User: What surface does this antibody Fv cover on its target, an EthD domain-containing protein?

Target: MNTSAASVVVYVTYQGTPQDRFDRDYYVAVHLPLVRKAWGSYGLLSVTALFPTPARDGTVALCQCIFRDEDAVEAALASPEASAVMADGPRYTALAPRRFRAVAL

Starting Fv: VH: EVQLVQSGAEVKKPGESLKISCKGSGYTFTDFLIGWVRQMPGKGLEWMGIIDPAYSFTRYSPSFQGQVTISADKSITTAYLQWSSLKASDTAMYYCARIDPLRLISFDHWGQGTLVTVSS VL: DIVMTQTPLSSPVTLGQPASISCRSSQSLTLGEDITYLYWLQQRPGQPPRLLIYEASKRFSGVPDRFSGSGAGTDFTLKISRVEAEDVGVYYCMQDMQFPFTFGGGTKVEIK

A model of the two together, with the target as the first chain:
């Protein structure tokens, strides 16, 4: 199998309403750097937070996480460091994350 | 060995400014958060806020927002707690403590405390 | 804010006997099956606090095995199986699940 295939994107989304707490400043300044520290050695290439506008019911925040390949995604999610990433969630939101994977062509 | 060494005791008058320090050593300072905790004489512990020194990111307890300033100088691995105008009710012991976000352990190491006495 | 309620306020104990301290949170501190945001701290007279227990039941390095923590959700317990003279002090529960971080009011353990 050729491992030079396109990178894998993991989208992490948060569904809710404008009244649901989501601490954007914490997410960008603290949570994303934690994600980079936890998963950089497992093939995470970049992390980008996006906040839909205008404020409506639906997606209140999302993260684009780009990994080298599918094996990198699997290694990151199975890593001991994954616990720290998941445990940080309540500090910025009570909403449960949803994840899906995509490849760019 | 991880150490948090705080500046010495202070005796102040109301209205004076003060900046106390917490110097971390024995670890990579920018990988950890620092929290500040107040203990009034004979009372329990109160969380004042945290700083992430890597990005100078702060979060304050609502009770202390606007009352103190938390800062850090990562070049000398030191966190600070500062008042622009002290009140007698600021008389307390102040502790710094370390938070390890990657191992999920808060307050794993504590400074020795800085006693601040504010009297007229 | 997550309110942390400790009982009892004071626990006089005969040397060598057990002590049990309760902490109740106003909302669950357990996320899924694996993550619990509950800590126990000890503050001996004249000393800074020190960490005893993290994640409700895990002893921090250097903590004697006579200290044990248990509980999940909103109800947590710290037990000292055989109280020694050096165990005199105030014990605090704390949560770091969300801001603001909050402490229980403290439980004073003292020798009868």
């Amino acid at each position: 199998m050729n491992t030079s295939a396109a990178s894998v994107v993991v989208y992490v989304t948060y569904q809710g309403t404008p009244q649901d707490r989501f601490d954007r400043d914490y997410y960008v300044a603290v949570h994303l750097p934690l994600v980079r520290k936890a998963w950089g050695s497992y093939g995470l290439l970049s992390v980008t937070a996006l906040f839909p506008t205008p404020a409506r019911d639906g997606t209140v925040a999302l993260c684009q996480c780009i990994f080298r390949d599918e094996d990198a995604v699997e290694a990151a999610l199975a890593s001991p460091e994954a616990s720290a990433v998941m445990a940080d969630g309540p500090r910025y939101t009570a909403l449960a994350p949803r994840r899906f994977r995509a490849v760019a062509l | 060995e991880v150490q948090l060494v705080q500046s010495g005791a202070e005796v102040k008058k109301p209205g004076e400014s003060l900046k106390i320090s917490c110097k971390g050593s024995g670890y990579t300072f920018t990988d950890f958060l620092i929290g500040w905790v107040r203990q009034m004489p004979g009372k329990g512990l109160e969380w004042m806020g945290i700083i992430d020194p890597a990005y100078s990111f702060t979060r304050y307890s609502p009770s202390f927002q606007g009352q103190v300033t938390i800062s850090a100088d990562k070049s000398i691995t030191t966190a600070y707690l500062q008042w622009s105008s002290l009140k007698a009710s600021d008389t307390a012991m102040y502790y710094c403590a370390r938070i390890d976000p990657l191992r999920l352990i808060s307050f794993d190491h504590w400074g020795q405390g800085t006693l601040v006495t504010v009297s007229s | 804010d997550i309110v942390m309620t400790q009982t009892p306020l004071s626990s006089p104990v005969t040397l060598g006997q057990p002590a049990s301290i309760s902490c109740r949170s106003s909302q669950s501190l357990t996320l899924g099956e694996d993550i619990t945001y509950l800590y126990w701290l000890q503050q001996r007279p004249g000393q800074p606090p020190r960490l005893l227990i993290y994640e409700a039941s895990k002893r921090f390095s250097g903590v004697p095995d006579r200290f044990s923590g248990s509980g999940a959700g909103t109800d947590f317990t710290l037990k000292i199986s055989r109280v020694e003279a050096e165990d005199v002090g105030v014990y605090y529960c704390m949560q770091d699940m969300q801001f603001p971080f909050t402490f229980g009011g403290g439980t004073k353990v003292e020798i009868k």

Model: It covers a mostly helical face. One stretch presents Y26, A29, V30, P33 and L34, with the charged D23 and K37 nearby, and another runs from E81 to R91. All structures and outcomes here are computed, not measured. Binder residues carry HC or LC for the heavy or light chain, target residues have no prefix, and numbering is sequential along each chain.

User: HC R59 forms a salt bridge with D23. What does HC R59Y do?

Model: The calculation strongly disfavors it and finds no reliable pose. Losing the positive charge opposite D23 is the likely cause.

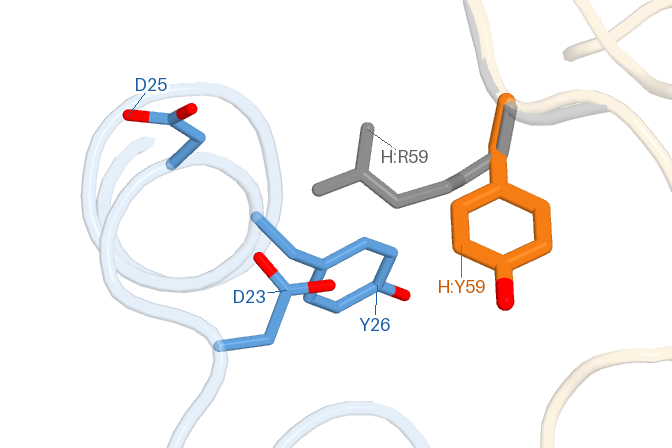
HC R59Y overlaid on the earlier pose near D23, D25 and Y26, with the old side chain gray, the new one orange and target residues blue. Only one of the repeated predictions is pictured each time, with dashes for its possible hydrogen bonds; the description keeps to bonds found in a majority of the models.

User: HC F57 rests against D25, Y26, A29 and V30. How about HC F57I?

Model: This variant is heavily disfavored and cannot be placed with confidence. Isoleucine is hydrophobic too, but probably cannot cover this patch as a flat ring does.

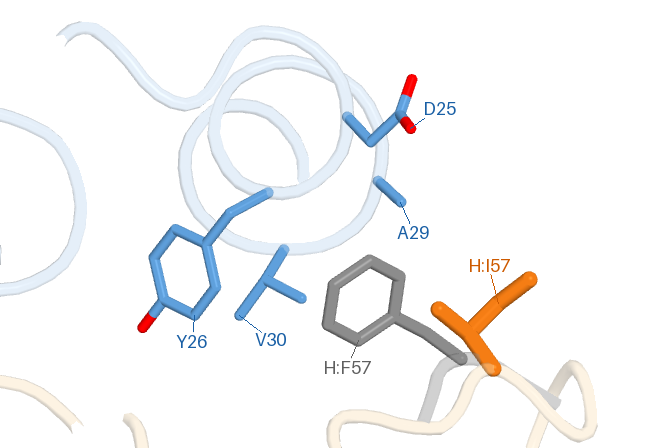
HC F57I overlaid on the earlier pose near D25, Y26, A29 and V30.

User: And LC M97K, where methionine touches P90?

Model: It is favored and becomes the current lead. Lysine keeps the P90 contact, while LC L31 loses its own. The contacts do not explain the gain.

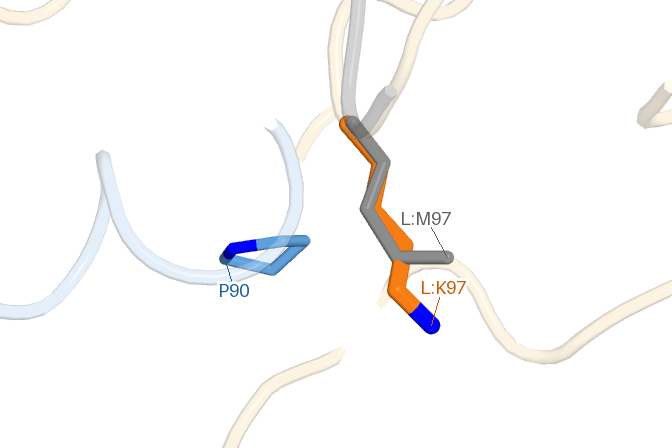
LC M97K beside P90.

User: Its neighbor LC Q98 also lies against P90. What happens with LC Q98E?

Model: The calculation is indifferent, so glutamine stays. Glutamate has a similar shape and still meets P90, apparently gaining nothing from its charge.

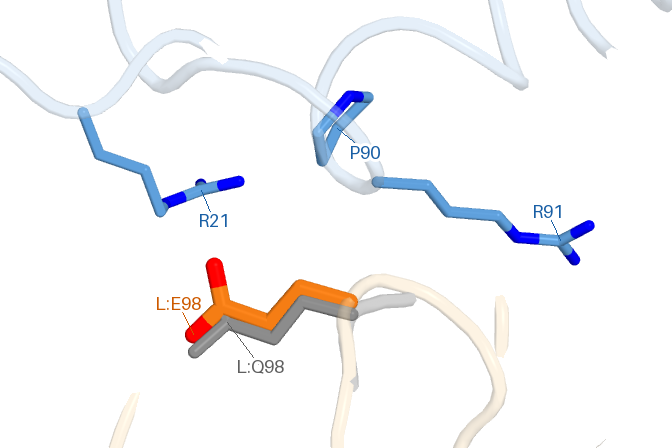
LC Q98E with R21, P90 and R91.

User: What if HC R59T replaces the arginine that pairs with D23?

Model: That is strongly disfavored, with no dependable pose. Small threonine fares like bulky tyrosine, which suggests that arginine's charge and reach are what count.

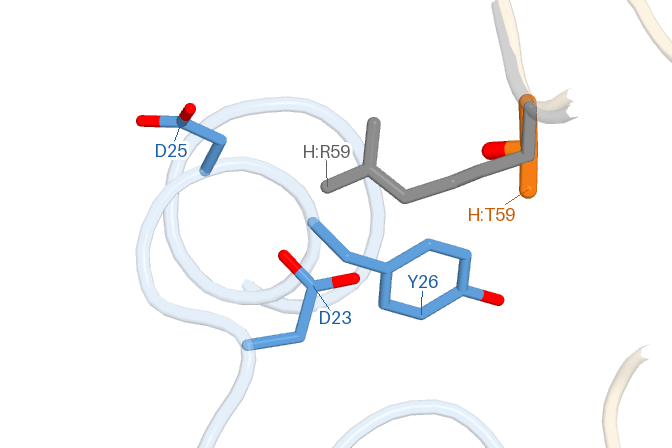
HC R59T overlaid on the earlier pose near D23, D25 and Y26.

User: In the current lead, HC T30 has no consistent contact and LC I35 touches M86 and A87. How do HC T30I and LC I35T fare together?

Model: The pair is sharply disfavored, and its placement is uncertain. A smaller, polar residue may weaken the packing at M86 and A87, but either mutation could be responsible.

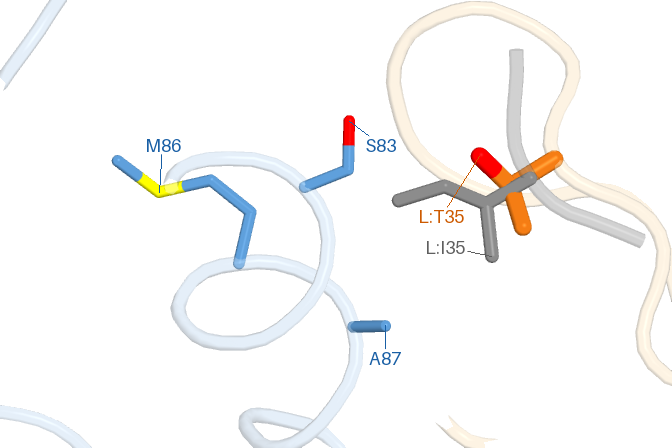
LC I35T overlaid on the earlier pose near S83, M86 and A87.

User: HC D52 only grazes A29 and V30. What about HC D52F?

Model: The calculation favors it, and it joins LC M97K in the current lead. The ring sits against V30 and P33, HC Y55 gains contact with A29, and LC Q98 eases away from P90. A nonpolar ring probably suits this patch better than a carboxylate, which is costly to shield from water.

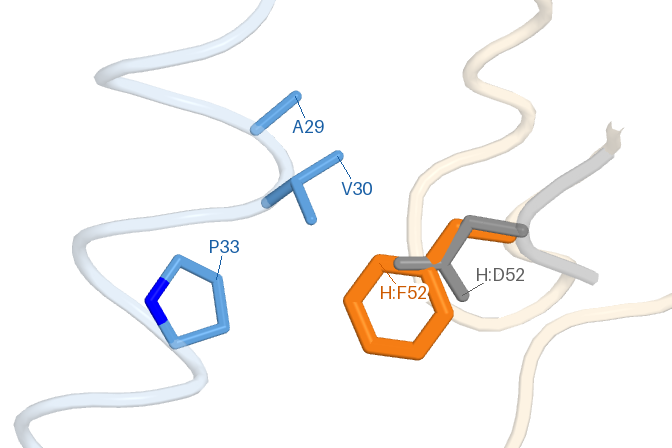
HC D52F with A29, V30 and P33.

User: HC Y55 now covers A29 and P33. How does HC Y55I compare?

Model: It is disfavored. Isoleucine keeps A29 but loses P33, so the broader tyrosine seems better able to span both.

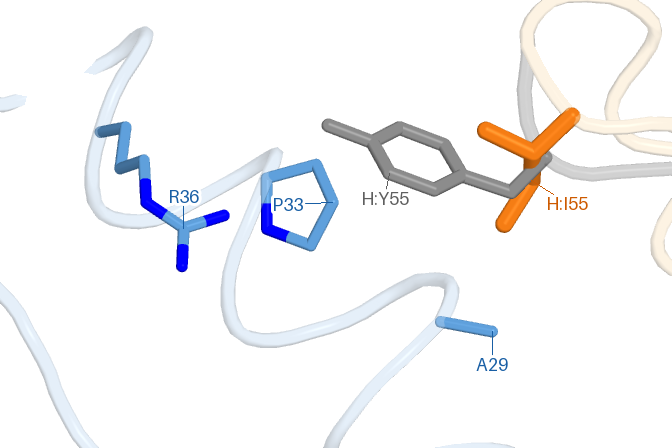
HC Y55I with A29, P33 and R36.

User: HC S106 just brushes R91. What comes of HC S106F?

Model: This mutation is disfavored by a wide margin. The ring reaches R91, and HC L102 picks up K37. However, LC F99 loses R91, HC F52 loses P33 and HC Y55 loses A29. The added bulk appears to unsettle packing across both chains.

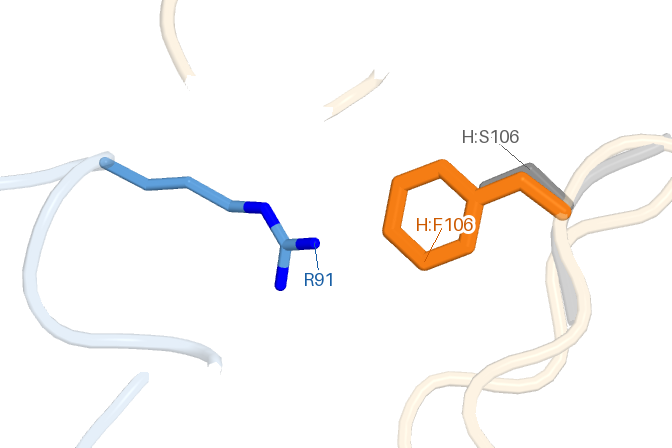
HC S106F beside R91.

User: LC Q98 now only skims P90 and R91. What does LC Q98E do in this setting?

Model: Again the prediction hardly moves, and the mutation is not kept. Glutamate makes only glancing contact with R21, P90 and R91, with no salt bridge, as might be expected at the rim of an interface.

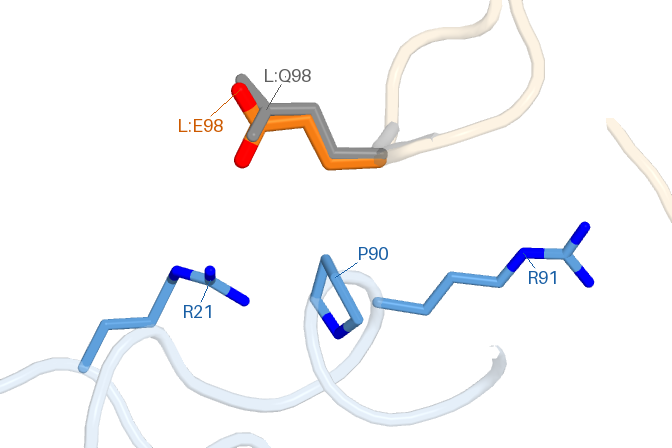
LC Q98E near R21, P90 and R91.

User: Suppose HC Y55M and HC R59N come together, replacing the ring on A29 and P33 and the partner of D23?

Model: The calculation strongly disfavors the combination and settles on no clear pose. Given the other HC R59 variants, the missing salt bridge could be enough, so methionine's own effect is unknown.

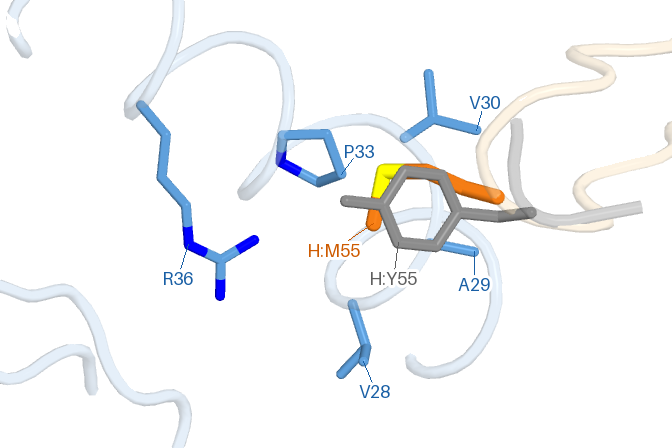
HC Y55M overlaid on the earlier pose near A29, V30 and P33.

User: HC P101 scarcely reaches L34 and A84, while LC F101 lies against R91. What about HC P101L with LC F101W?

Model: This variant is favored, and both mutations enter the current lead. HC L101 packs against L34, LC W101 only grazes R91, and HC L104 loses A87. Better hydrophobic contact at L34 is a plausible reason, but neither mutation can be credited alone.

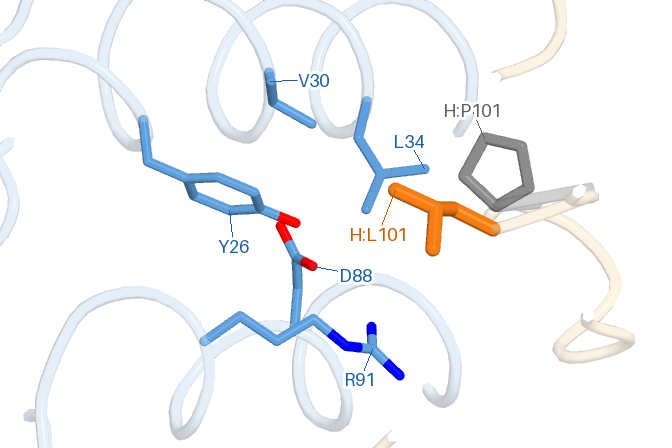
HC P101L with Y26, V30, L34, D88 and R91.

User: HC F52 contacts V30 and P33, and LC F99 contacts Y26 and R91. How does HC F52W plus LC F99W do?

Model: The pair is disfavored. Both tryptophans keep those contacts, HC W52 adds K37, LC W99 hydrogen bonds to the R91 backbone, and HC L104 regains A87. Yet HC F57 loses D25 and HC L101 loses L34. One or both larger rings may displace useful neighbors.

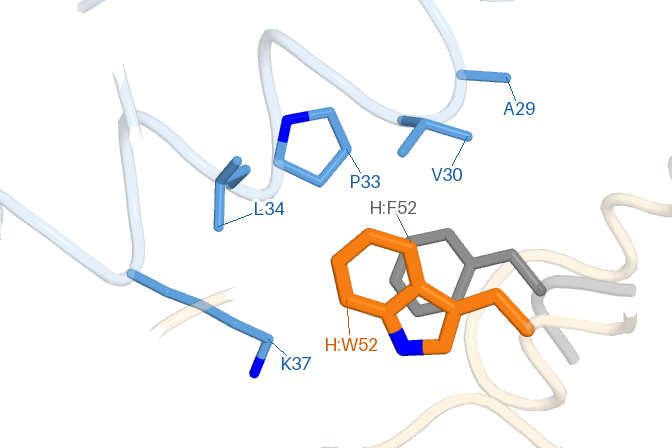
HC F52W with V30, P33, L34 and K37.

User: HC L102 sits against L34, A38 and E81. What is predicted for HC L102H?

Model: The calculation disfavors it. Histidine touches L34 and K37 but gives up A38 and E81, and HC L101 loses L34, although HC L104 recovers A87. A polar ring probably fits this largely nonpolar spot less well than leucine.

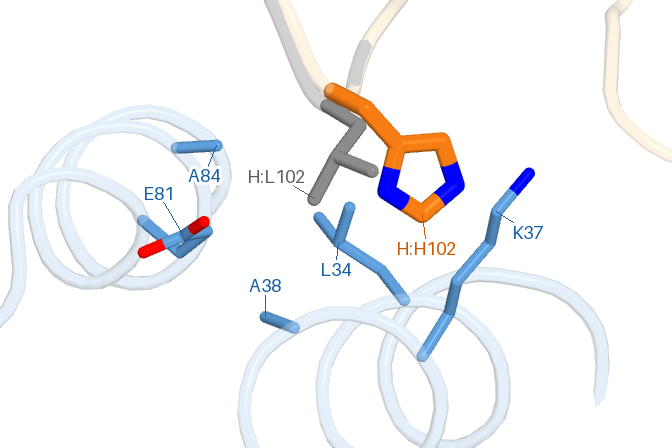
HC L102H with L34, K37, A38 and E81.

User: And HC F57Y, at the ring covering D25, Y26, A29 and V30?

Model: It comes out about even, so phenylalanine remains. Tyrosine covers the same residues. Set beside the isoleucine variant, this suggests that the aromatic ring matters and the hydroxyl adds little.

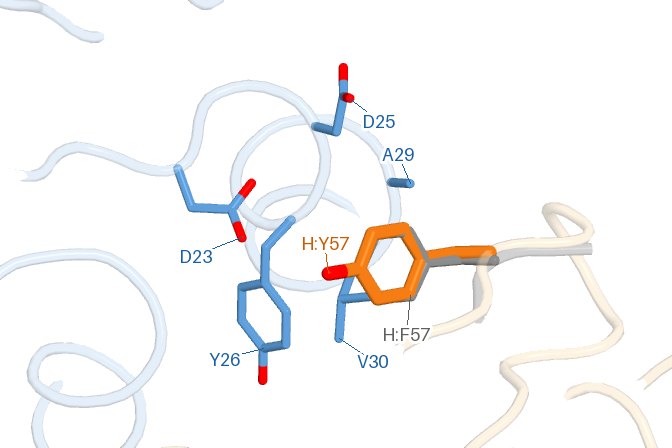
HC F57Y with D25, Y26, A29 and V30.

User: LC Y37 touches A87 and hydrogen bonds to its backbone. What does LC Y37L change?

Model: It is neither favored nor disfavored, and tyrosine stays. Leucine still touches A87, without the hydrogen bond. LC L31 gains A87, LC Q98 regains P90, and LC I35 trades M86 for S83. These shifts may offset the lost bond, or the bond may contribute little.

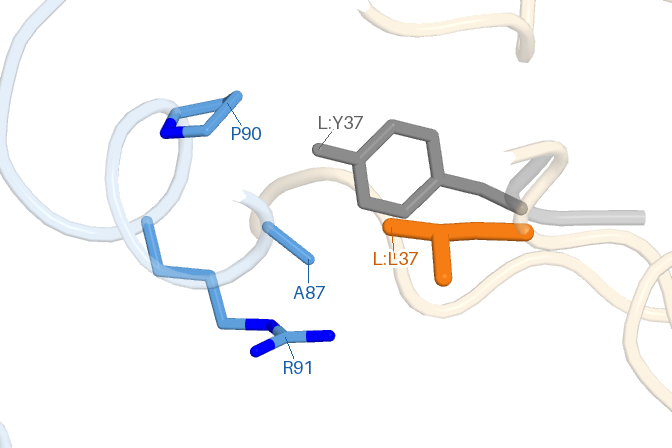
LC Y37L with A87, P90 and R91.

User: HC L101 rests on L34, and LC D96 holds R91 through a salt bridge and a backbone hydrogen bond. How about HC L101Q with LC D96E?

Model: Together they are disfavored. LC E96 keeps both interactions with R91, while HC Q101 exchanges the L34 contact for hydrogen bonds to Y26 and D88. Those bonds may not repay the burial of a polar group, though the longer acid could also carry a cost.

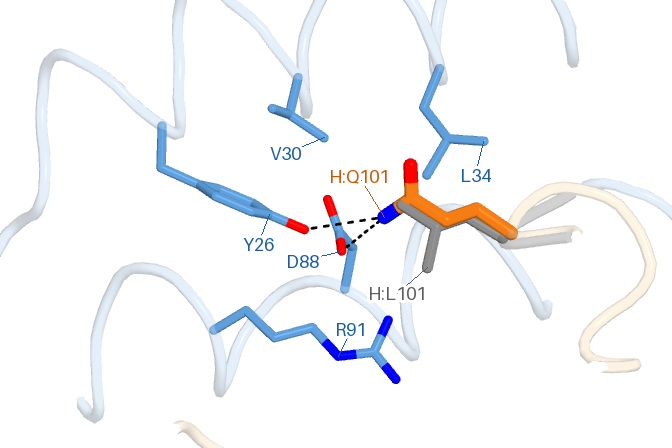
HC L101Q with Y26, L34 and D88.

User: What if HC L101Y alone replaces that leucine on L34?

Model: Tyrosine is disfavored by the calculation. It touches both V30 and L34, and HC L104 regains A87, so the contacts offer no clear explanation. Its size or hydroxyl may be hard to accommodate.

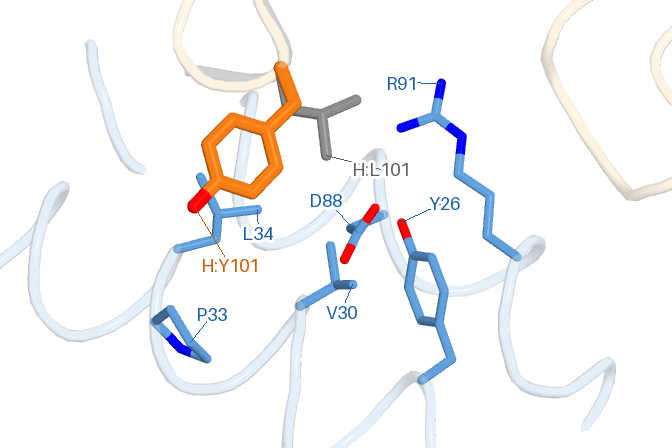
HC L101Y with Y26, V30, L34 and D88.

User: Which design ranks highest overall?

Model: The one carrying HC D52F, HC P101L, LC M97K and LC F101W. The calculation strongly favors it over the start and models its interface with confidence.

Final Fv: VH: EVQLVQSGAEVKKPGESLKISCKGSGYTFTDFLIGWVRQMPGKGLEWMGIIFPAYSFTRYSPSFQGQVTISADKSITTAYLQWSSLKASDTAMYYCARIDLLRLISFDHWGQGTLVTVSS VL: DIVMTQTPLSSPVTLGQPASISCRSSQSLTLGEDITYLYWLQQRPGQPPRLLIYEASKRFSGVPDRFSGSGAGTDFTLKISRVEAEDVGVYYCMQDKQFPWTFGGGTKVEIK

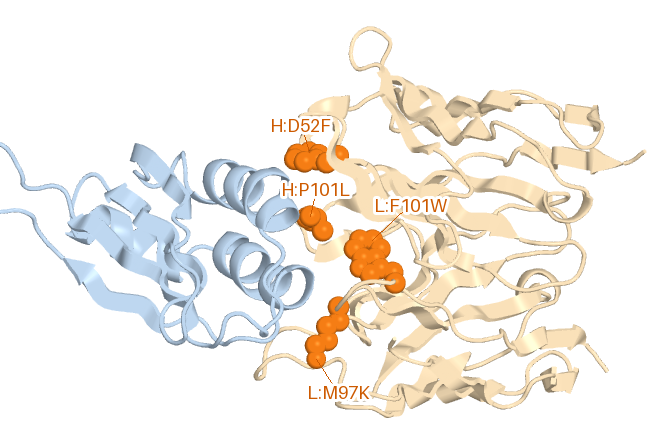
The whole final complex, with the target pale blue, the binder pale orange and side chains that differ from the start as orange spheres.

User: So what does this target want from a binder?

Model: The predictions favor arginine at HC 59 facing D23, with aromatic rings over the stretch from D25 to P33: phenylalanine at HC 52, tyrosine at HC 55 and either one at HC 57. Around L34, they favor leucines at HC 101 and HC 102. Lysine is preferred to methionine at LC 97, beside P90, while LC 98 tolerates glutamate and LC 37 tolerates leucine. The modelled interface also keeps HC D31 paired with K37, LC D96 with R91, LC F99 against Y26 and R91, and LC I35 against M86 and A87, though no variant isolates their contributions.

The calculation argues most strongly against removing the charge at HC 59, losing the ring at HC 57, adding a bulky ring at HC 106, or combining HC T30I with LC I35T. It also disfavors tyrosine at HC 101, histidine at HC 102, and paired tryptophans at HC 52 and LC 99, so a new contact alone is no assurance of better predicted binding.